The target was small ribosomal subunit protein uS8 from Ruegeria pomeroyi: MNDPIGDMLTRIRNAQLRGKSTVSTPGSKLRAWVLDVLADEGYIRGYEKSTDVNGHPTLNIELKYYEGEPVIRELKRVSKPGRRVYMGVKDIPSVRQGLGVSIVSTPKGVMSDANARSNNVGGEVLCTVF

The starting binder was a nanobody, numbered here sequentially along its chain: QVQLVESGGGVVQAGGSLRLSCAASGSTSGILWMAWYRQAPGNVRRLVAAIVAASGFTNYEDSVRGRFTISRDNAENTVSLQMNSLKPEDTAIYYCNVLGEDQLSFDDGTSWGQGTQVTVSS

Predicted complex (target, then binder):
Amino acid sequence: MNDPIGDMLTRIRNAQLRGKSTVSTPGSKLRAWVLDVLADEGYIRGYEKSTDVNGHPTLNIELKYYEGEPVIRELKRVSKPGRRVYMGVKDIPSVRQGLGVSIVSTPKGVMSDANARSNNVGGEVLCTVF
Amino acid sequence: QVQLVESGGGVVQAGGSLRLSCAASGSTSGILWMAWYRQAPGNVRRLVAAIVAASGFTNYEDSVRGRFTISRDNAENTVSLQMNSLKPEDTAIYYCNVLGEDQLSFDDGTSWGQGTQVTVSS
């Protein structure tokens, strides 16, 4: 798997199209940190760590809907293994004029664009969500 | 399991220059960020500069931007901080650190070295 974050985002999108309440993804620290930001920003209900039948770590993501519609309206991969995207704190764009979120990997942690600005750090823009 | 050795500190007049160096040894595979922090007496340790090991992308604290330059040598797993136009406010113990792919931040379970003292006299 060449893009674990991209794979996770695709699984979330596909599960939402099918109206599922949960979706599984392979577990990793980076995946969990992205999910922490999504949960903190209210885009998912949360997630649980588990193990699949082969003993591999798994994250079970609890998807969030409002009146039958997914809370996540857009979920876009930005930085990819073959084309990394780094932005200084002043260059990180606001998503939908602050109504959405960029998720950024910084030397101070994986965080929202708002938190990156408060901490005055830039980094790798992993994805955006609205 | 990563050993960090800071060097290059000293006493210098305001307006002067120093070059700090940090050698990282041990289990250094998977390094994402290399960084310098500083801690003045009675204050918390603060990020001064950071560099992405693979790409060379940098972050600087606003007060040092344009005066300090972080650089790295991928072959030696070393990071340097060139400090120009030094001011008394730059007086602190300077620490280096590295952040691996499995760490959230530099404070996430990372041991700090003894650092190197930089003293800028007026």
């Amino acid at each position: 798997m060449n893009d674990p974050i991209g794979d996770m985002l695709t699984r979330i999108r596909n599960a939402q199209l099918r109206g599922k309440s949960t979706v599984s993804t392979p577990g990793s620290k980076l995946r969990a940190w992205v999910l922490d930001v999504l949960a903190d920003e209210g885009y998912i209900r949360g997630y649980e760590k588990s193990t699949d039948v082969n003993g591999h770590p798994t994250l079970n993501i609890e998807l969030k809907y409002y009146e039958g519609e997914p809370v996540i309206r857009e979920l876009k991969r930005v930085s990819k293994p073959g084309r990394r995207v780094y932005m200084g704190v002043k260059d990180i764009p606001s998503v939908r004029q602050g109504l959405g979120v960029s998720i950024v990997s910084t030397p101070k942690g994986v965080m929202s664009d708002a938190n990156a600005r408060s901490n005055n750090v830039g980094g790798e823009v992993l994805c955006t969500v609205f | 399991q990563v050993q960090l050795v800071e060097s290059g500190g000293g006493v210098v007049q305001a307006g002067g220059s120093l070059r700090l160096s940090c050698a990282a040894s041990g289990s250094t595979s998977g390094i994402l960020w290399m960084a310098w922090y500083r801690q003045a007496p009675g204050n918390v340790r603060r990020l001064v500069a950071a560099i992405v090991a693979a790409s060379g992308f940098t972050n600087y604290e606003d007060s040092v931007r344009g005066r300090f330059t972080i650089s790295r040598d991928n072959a030696e797993n070393t990071v340097s901080l060139q400090m120009n136009s030094l001011k008394p406010e730059d007086t602190a113990i300077y620490y280096c650190n590295v952040l691996g792919e499995d760490q959230l931040s530099f404070d996430d379970g990372t041991s700090w070295g003894q650092g190197t003292q930089v003293t800028v006299s007026s």

The site spanned a helix bearing target Lys29 and Trp33, strands carrying Pro57 and Tyr86, and loops around Pro107 and Gly122. The nanobody began with its own Trp33, in CDR1, against target Pro107, CDR2 over Tyr86, and CDR3 reaching toward the helix. Every structure and outcome here was an in silico prediction, with binding judged by a model's interface score rather than measured.

The first step combined binder mutations Phe57Met, Gln103Tyr and Ser105Glu. In CDR2, Phe57 had rested on target Tyr86, Met87, Gly88 and Gly122; in CDR3, Gln103 had grazed target Trp33 and Ser105 had leaned on Lys108. The calculation strongly disfavored the variant and found no reliable pose. A flexible methionine may have covered that glycine-rich surface less well than a flat ring.

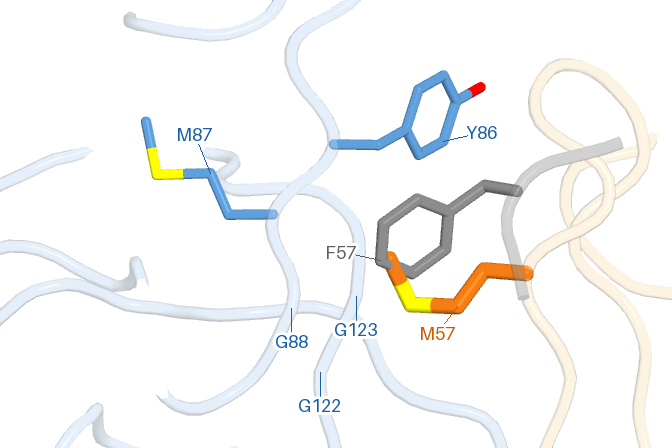
Phe57Met beside target Tyr86, Met87 and Gly122, with the old side chain gray, the new one orange and target residues blue. The close-ups each come from a single predicted structure, whose polar contacts are dashed; the text counts only contacts that most of the models share.

The next step paired Phe57Met with Asp102Asn, in CDR3, where the backbone had hydrogen-bonded to target Lys29. This was far inferior by the score, again without a dependable pose. Suspicion of the methionine grew, although removing a negative charge near a lysine could also have hurt.

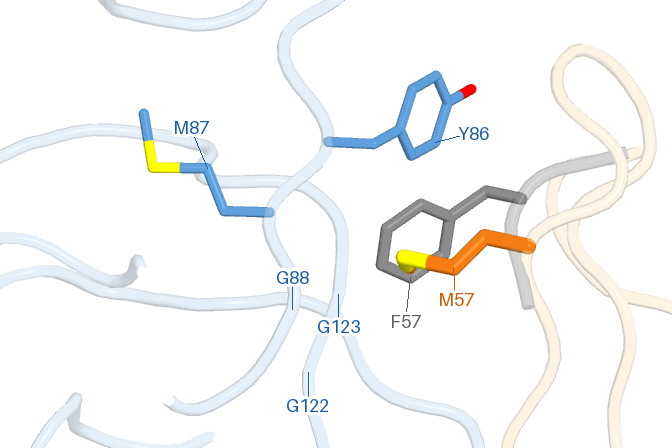
Phe57Met near target Tyr86, Gly88 and Gly122.

Ser105Arg and Phe106Trp followed, at CDR3 positions that had packed against target Lys108 and Pro107, respectively. The calculation disfavored the pair and could not place it with confidence. Arginine may have been repelled by the lysine, or tryptophan may have been too bulky.

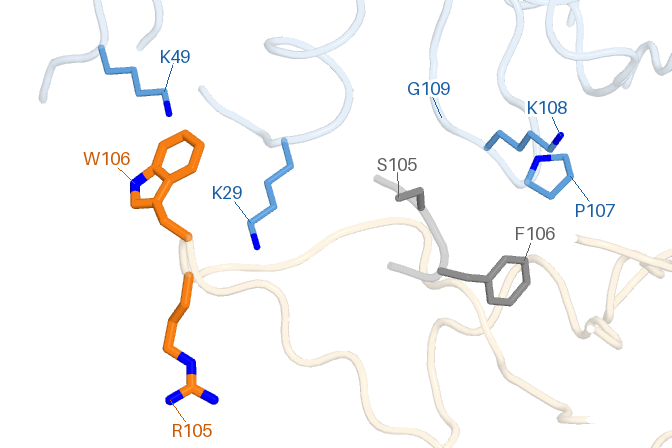
Phe106Trp and Ser105Arg laid onto the earlier pose, near target Pro107 and Lys108.

Then came Asp102Tyr, Gln103Val and Leu104Phe. The aspartate's backbone had bonded to target Lys29, the glutamine had brushed target Trp33, and the leucine had nestled against that tryptophan, Gly109 and Val110. By the score the result was inferior, so the starting design remained the incumbent. With no trustworthy pose, the cause stayed unclear.

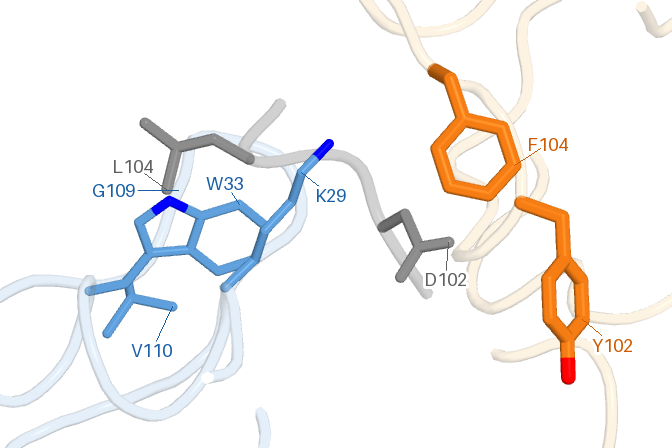
Leu104Phe and Asp102Tyr laid onto the earlier pose, with target Lys29, Trp33 and Val110.

The fifth step introduced Ala54Asp in CDR2, with Leu104Tyr and Asp108Glu in CDR3. Of the old residues, only Leu104 had touched the target steadily, at Trp33, Gly109 and Val110. The calculation strongly favored this variant, which became the incumbent. The new residues touched little: Tyr104 skimmed target Pro57, Glu108 skimmed Lys29, and Asp54 had no lasting partner. But the pose shifted. Binder Trp33 gained packing on target Ser105 and hydrogen bonds to it and the Thr106 backbone, while binder Phe106 moved to a patch around target Pro57. That reseating probably outweighed losing the contacts from binder Phe57 to Gly88 and binder Asp62 to Asn120, though no single mutation could be credited.

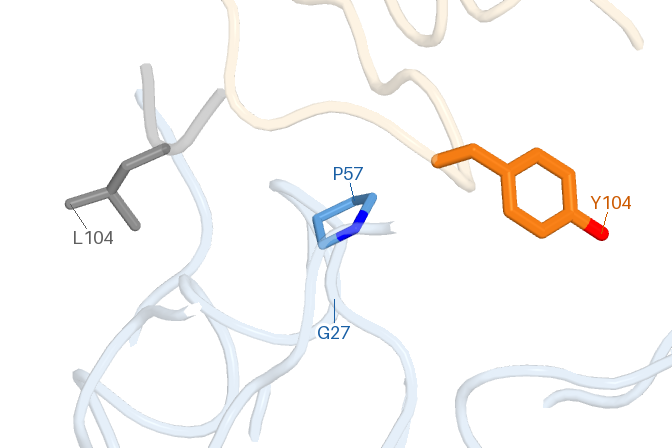
Leu104Tyr near target Gly27 and Pro57, with the old binder laid onto the new pose.

On this background came Leu32Ile, Phe57Val and Asp107Glu. Leu32, in CDR1, had lightly touched target Leu30 and Trp33; Phe57 had covered Tyr86, Met87 and Gly123; and the backbone of Asp107, in CDR3, had bonded to Lys29. The combination proved far inferior by the score and yielded no credible pose. Valine was plausibly too short to replace the ring.

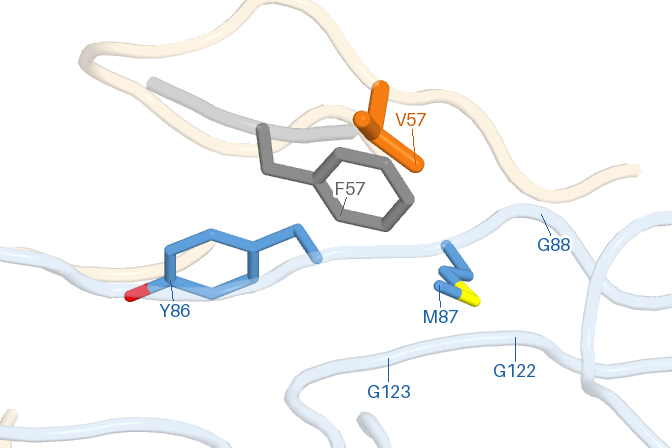
Phe57Val beside target Tyr86, Met87 and Gly123.

The seventh step combined the reversion Tyr104Leu with Ser105Glu and Phe106Ile. Binder Tyr104 had grazed target Pro57, and binder Ser105 both Pro57 and Lys29, whereas Phe106 had sat among Gly27, Ser28, Lys49, Pro57 and Leu59. The variant was disfavored. In a shifted pose, Leu104 returned to target Trp33 and made a backbone bond with Gly109, and Glu105 brushed Lys108. Ile106, however, found no steady contact, and binder Trp33 lost its bond to Thr106. The leucine's gains apparently could not make up for those losses.

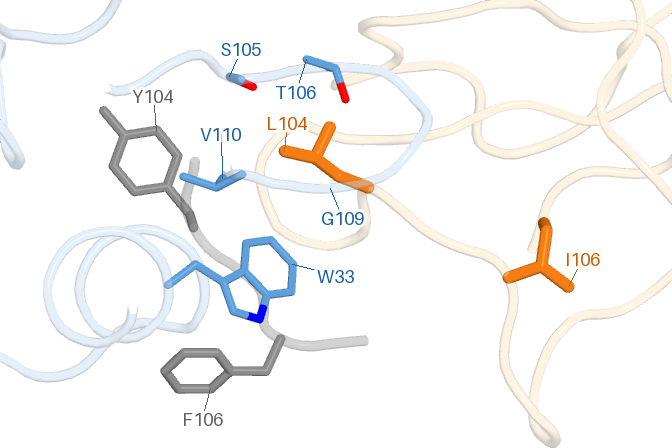
Phe106Ile and Tyr104Leu, with the old binder laid onto the new pose and target Trp33, Thr106 and Gly109 drawn.

Asp102Ser and Ser105Thr altered binder residues on the fringe, the first near target Ser28 and Lys29, the second near Lys29 and Pro57. The score placed the pair far below the incumbent. Neither replacement held a contact, and the bond from binder Trp33 to Thr106 disappeared. Lightly engaged residues may thus have helped position the loop, with the aspartate perhaps also attracting Lys29.

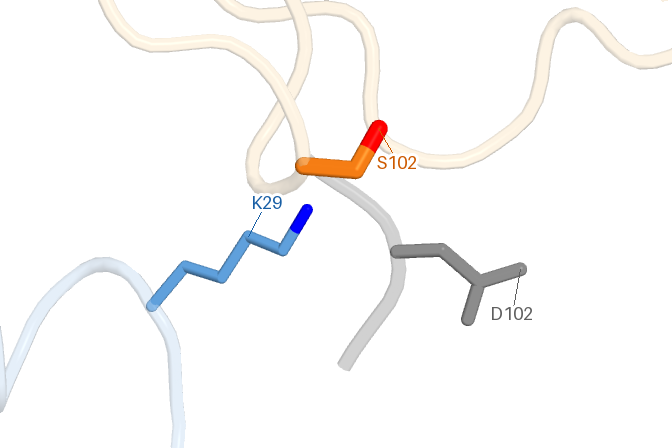
Asp102Ser near target Lys29, with the old binder laid onto the new pose.

Leu99Val and Gln103Asp came next, both in CDR3. Leu99 had pressed against target Trp33 and Gly109, and Gln103 had just reached Gly27 and Ser28. The calculation heavily disfavored them. Asp103 did form a salt bridge with Lys29, but the shorter Val99 fell out of contact, and binder Trp33 lost its hold on target Ser105 and its bond to Thr106. A surface charge pair seemed poor compensation.

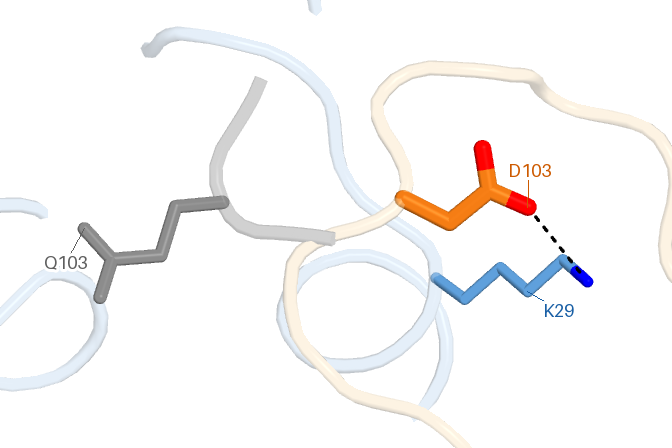
Gln103Asp and target Lys29, with the old binder laid onto the new pose.

The tenth step tried Leu32Pro, Ala50Thr and Ser105Tyr. Leu32 had skimmed target Leu30 and Trp33, Ala50 in CDR2 had fitted against Pro107, and binder Ser105 had brushed Lys29 and Pro57. This was much inferior by the score, with no convincing pose. Proline could have distorted the backbone beside binder Trp33, and either larger side chain could have crowded the interface.

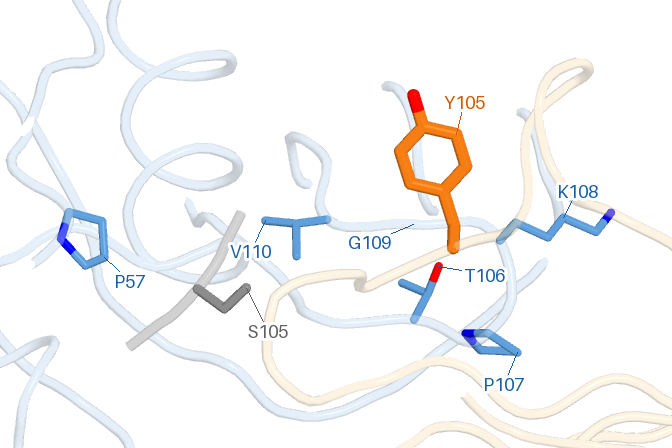
Ser105Tyr laid onto the earlier pose, with target Pro57, Pro107 and Lys108.

Ala50Thr was then joined by Asn59Ile and Tyr104Trp. Like Ala50, the CDR2 residue Asn59 had packed on target Pro107, and it had also hydrogen-bonded to the Gly122 backbone; Tyr104 had only grazed Pro57. The variant was strongly disfavored and its placement uncertain. Isoleucine's side chain could not supply that bond, and threonine may have been too large beside the proline.

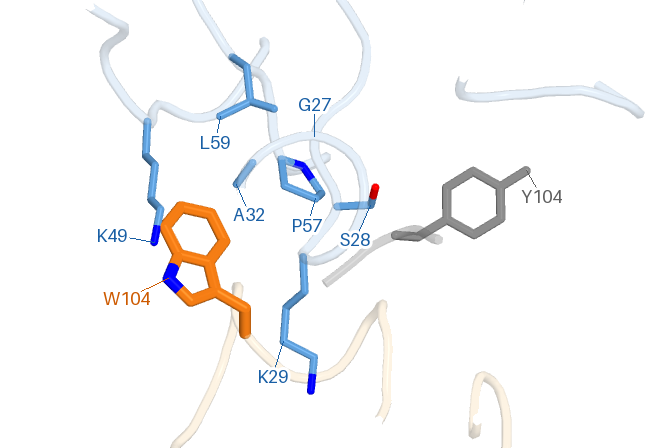
Tyr104Trp laid onto the earlier pose, near target Lys29, Lys49 and Pro57.

The twelfth step placed serines in CDR3: Gly100Ser, Gln103Ser and Thr110Ser. Gly100 had lightly touched target Lys29 and Trp33, Gln103 had brushed Gly27 and Ser28, and Thr110 had no stable partner. Far superior by the score, this design took over as incumbent. The serines kept the same sparse contacts, and the only addition was binder Asn59 packing on Val121. The contacts did not explain so large a gain; a better-settled loop was one possibility.

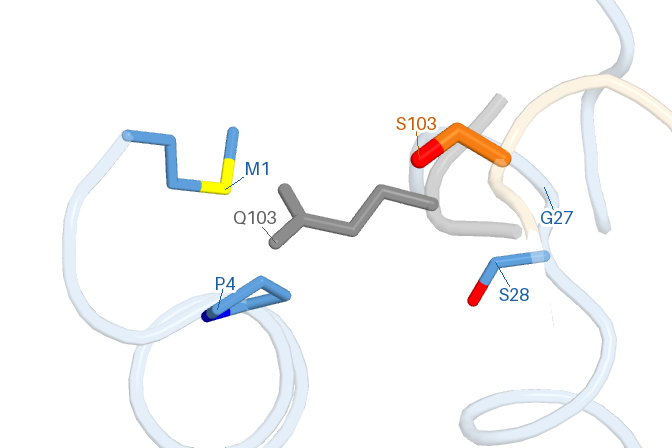
Gln103Ser near target Gly27 and Ser28, with Met1 and Pro4 also drawn.

Asn59Asp and Asp107Ser followed. Asn59 had lain against target Pro107 and Val121 while bonding to Gly122, and Asp107 had by now kept only a glancing contact with Lys29. The calculation strongly disfavored the pair. Ser107 still grazed Lys29 and Asp59 kept the hydrogen bond, but the packing at position 59 vanished, as did contacts from binder Phe57 to Gly123 and Phe106 to Gly27. A charge may have been unwelcome beside proline and valine.

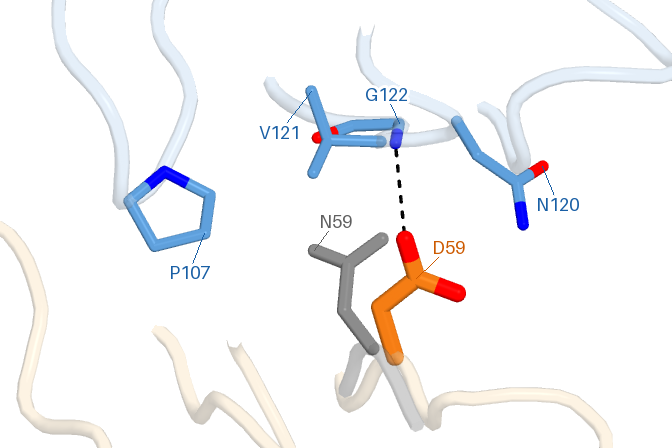
Asn59Asp among target Pro107, Val121 and Gly122.

Another step combined binder Trp33Phe, Phe57Tyr and Asn59Tyr. The tryptophan had packed on target Ser105, Thr106, Pro107 and Gly123, hydrogen-bonding to the first two. Phe57 had covered Tyr86, Met87, Gly122 and Gly123, and Asn59 had engaged Pro107, Val121 and Gly122. The outcome was far inferior by the score, with no secure pose. Phenylalanine lacked the indole's hydrogen-bond donor and some of its surface, a likely cost, though the tyrosines may have contributed.

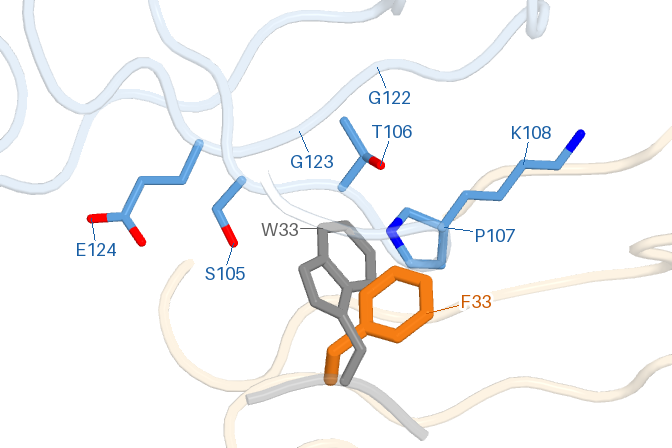
Binder Trp33Phe laid onto the earlier pose, beside target Ser105, Thr106 and Pro107.

Ser55Gly and Asp107Gly then removed a CDR2 side chain that had rested on target Tyr86 and a CDR3 side chain at the edge of Lys29. The calculation favored this variant, making it the incumbent. Gly55 lost contact and binder Asn59 left Val121, but the Gly107 backbone hydrogen-bonded to target Trp33. Binder Asp102 gained packing and a backbone bond with Lys29, and Phe106 reached Ala32. Glycine's flexibility may have let CDR3 settle against the helix, although the mutations were never separated.

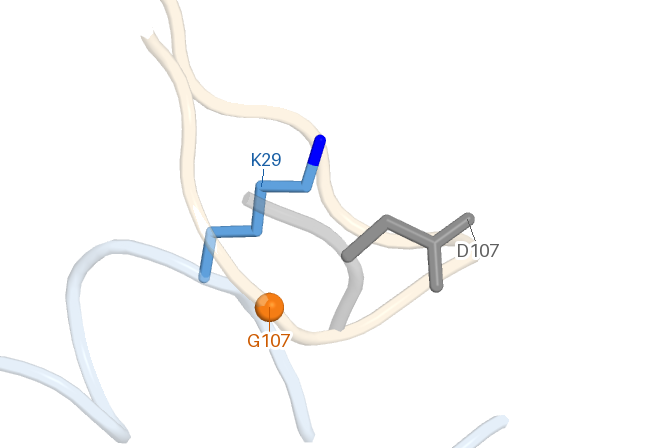
Asp107Gly near target Lys29.

That design was the best overall, far superior to the start by the score and with a confidently predicted interface. It carried Ala54Asp, Ser55Gly, Gly100Ser, Gln103Ser, Leu104Tyr, Asp107Gly, Asp108Glu and Thr110Ser: QVQLVESGGGVVQAGGSLRLSCAASGSTSGILWMAWYRQAPGNVRRLVAAIVADGGFTNYEDSVRGRFTISRDNAENTVSLQMNSLKPEDTAIYYCNVLSEDSYSFGEGSSWGQGTQVTVSS

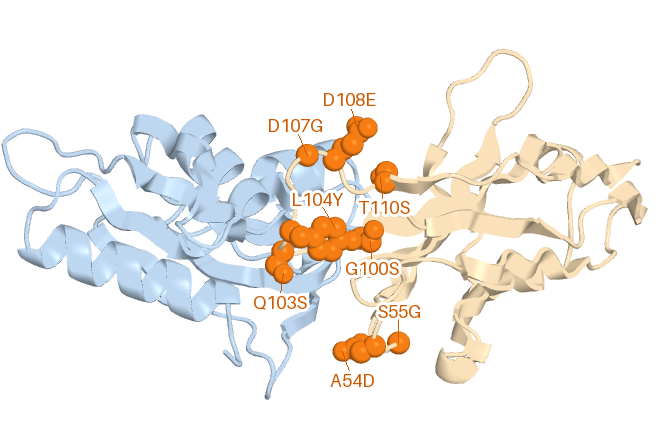
The final complex, with the target pale blue, the binder pale orange and side chains differing from the start as orange spheres.

What, then, did the predictions favor against this target? They favored large aromatic anchors on the binder: Trp33 packing and hydrogen-bonding at target Ser105 and Thr106, Phe57 lying across Tyr86 and the nearby glycines, and Phe106 filling the patch by Pro57 and Leu59. Supporting these were a small Ala50 against Pro107, a neutral Asn59 bonding to Gly122, and framework Leu47 on Lys108. Acidic binder residues completed the modelled interface, with Asp54 bonding to Tyr86, Glu101 engaging target Leu30 and Trp33, and Asp102 forming a salt bridge with Lys29.

Since mutations always came in groups, the preferences at single positions remained inferences. Still, the predictions favored serine or glycine at binder positions 55, 100, 103 and 107 in the combinations carried forward, with serine kept at 105. They argued against replacing the aromatic anchors, enlarging Ala50, changing Asn59 or Asp102, or accepting a new salt bridge at the cost of the binder tryptophan's hydrogen bonds.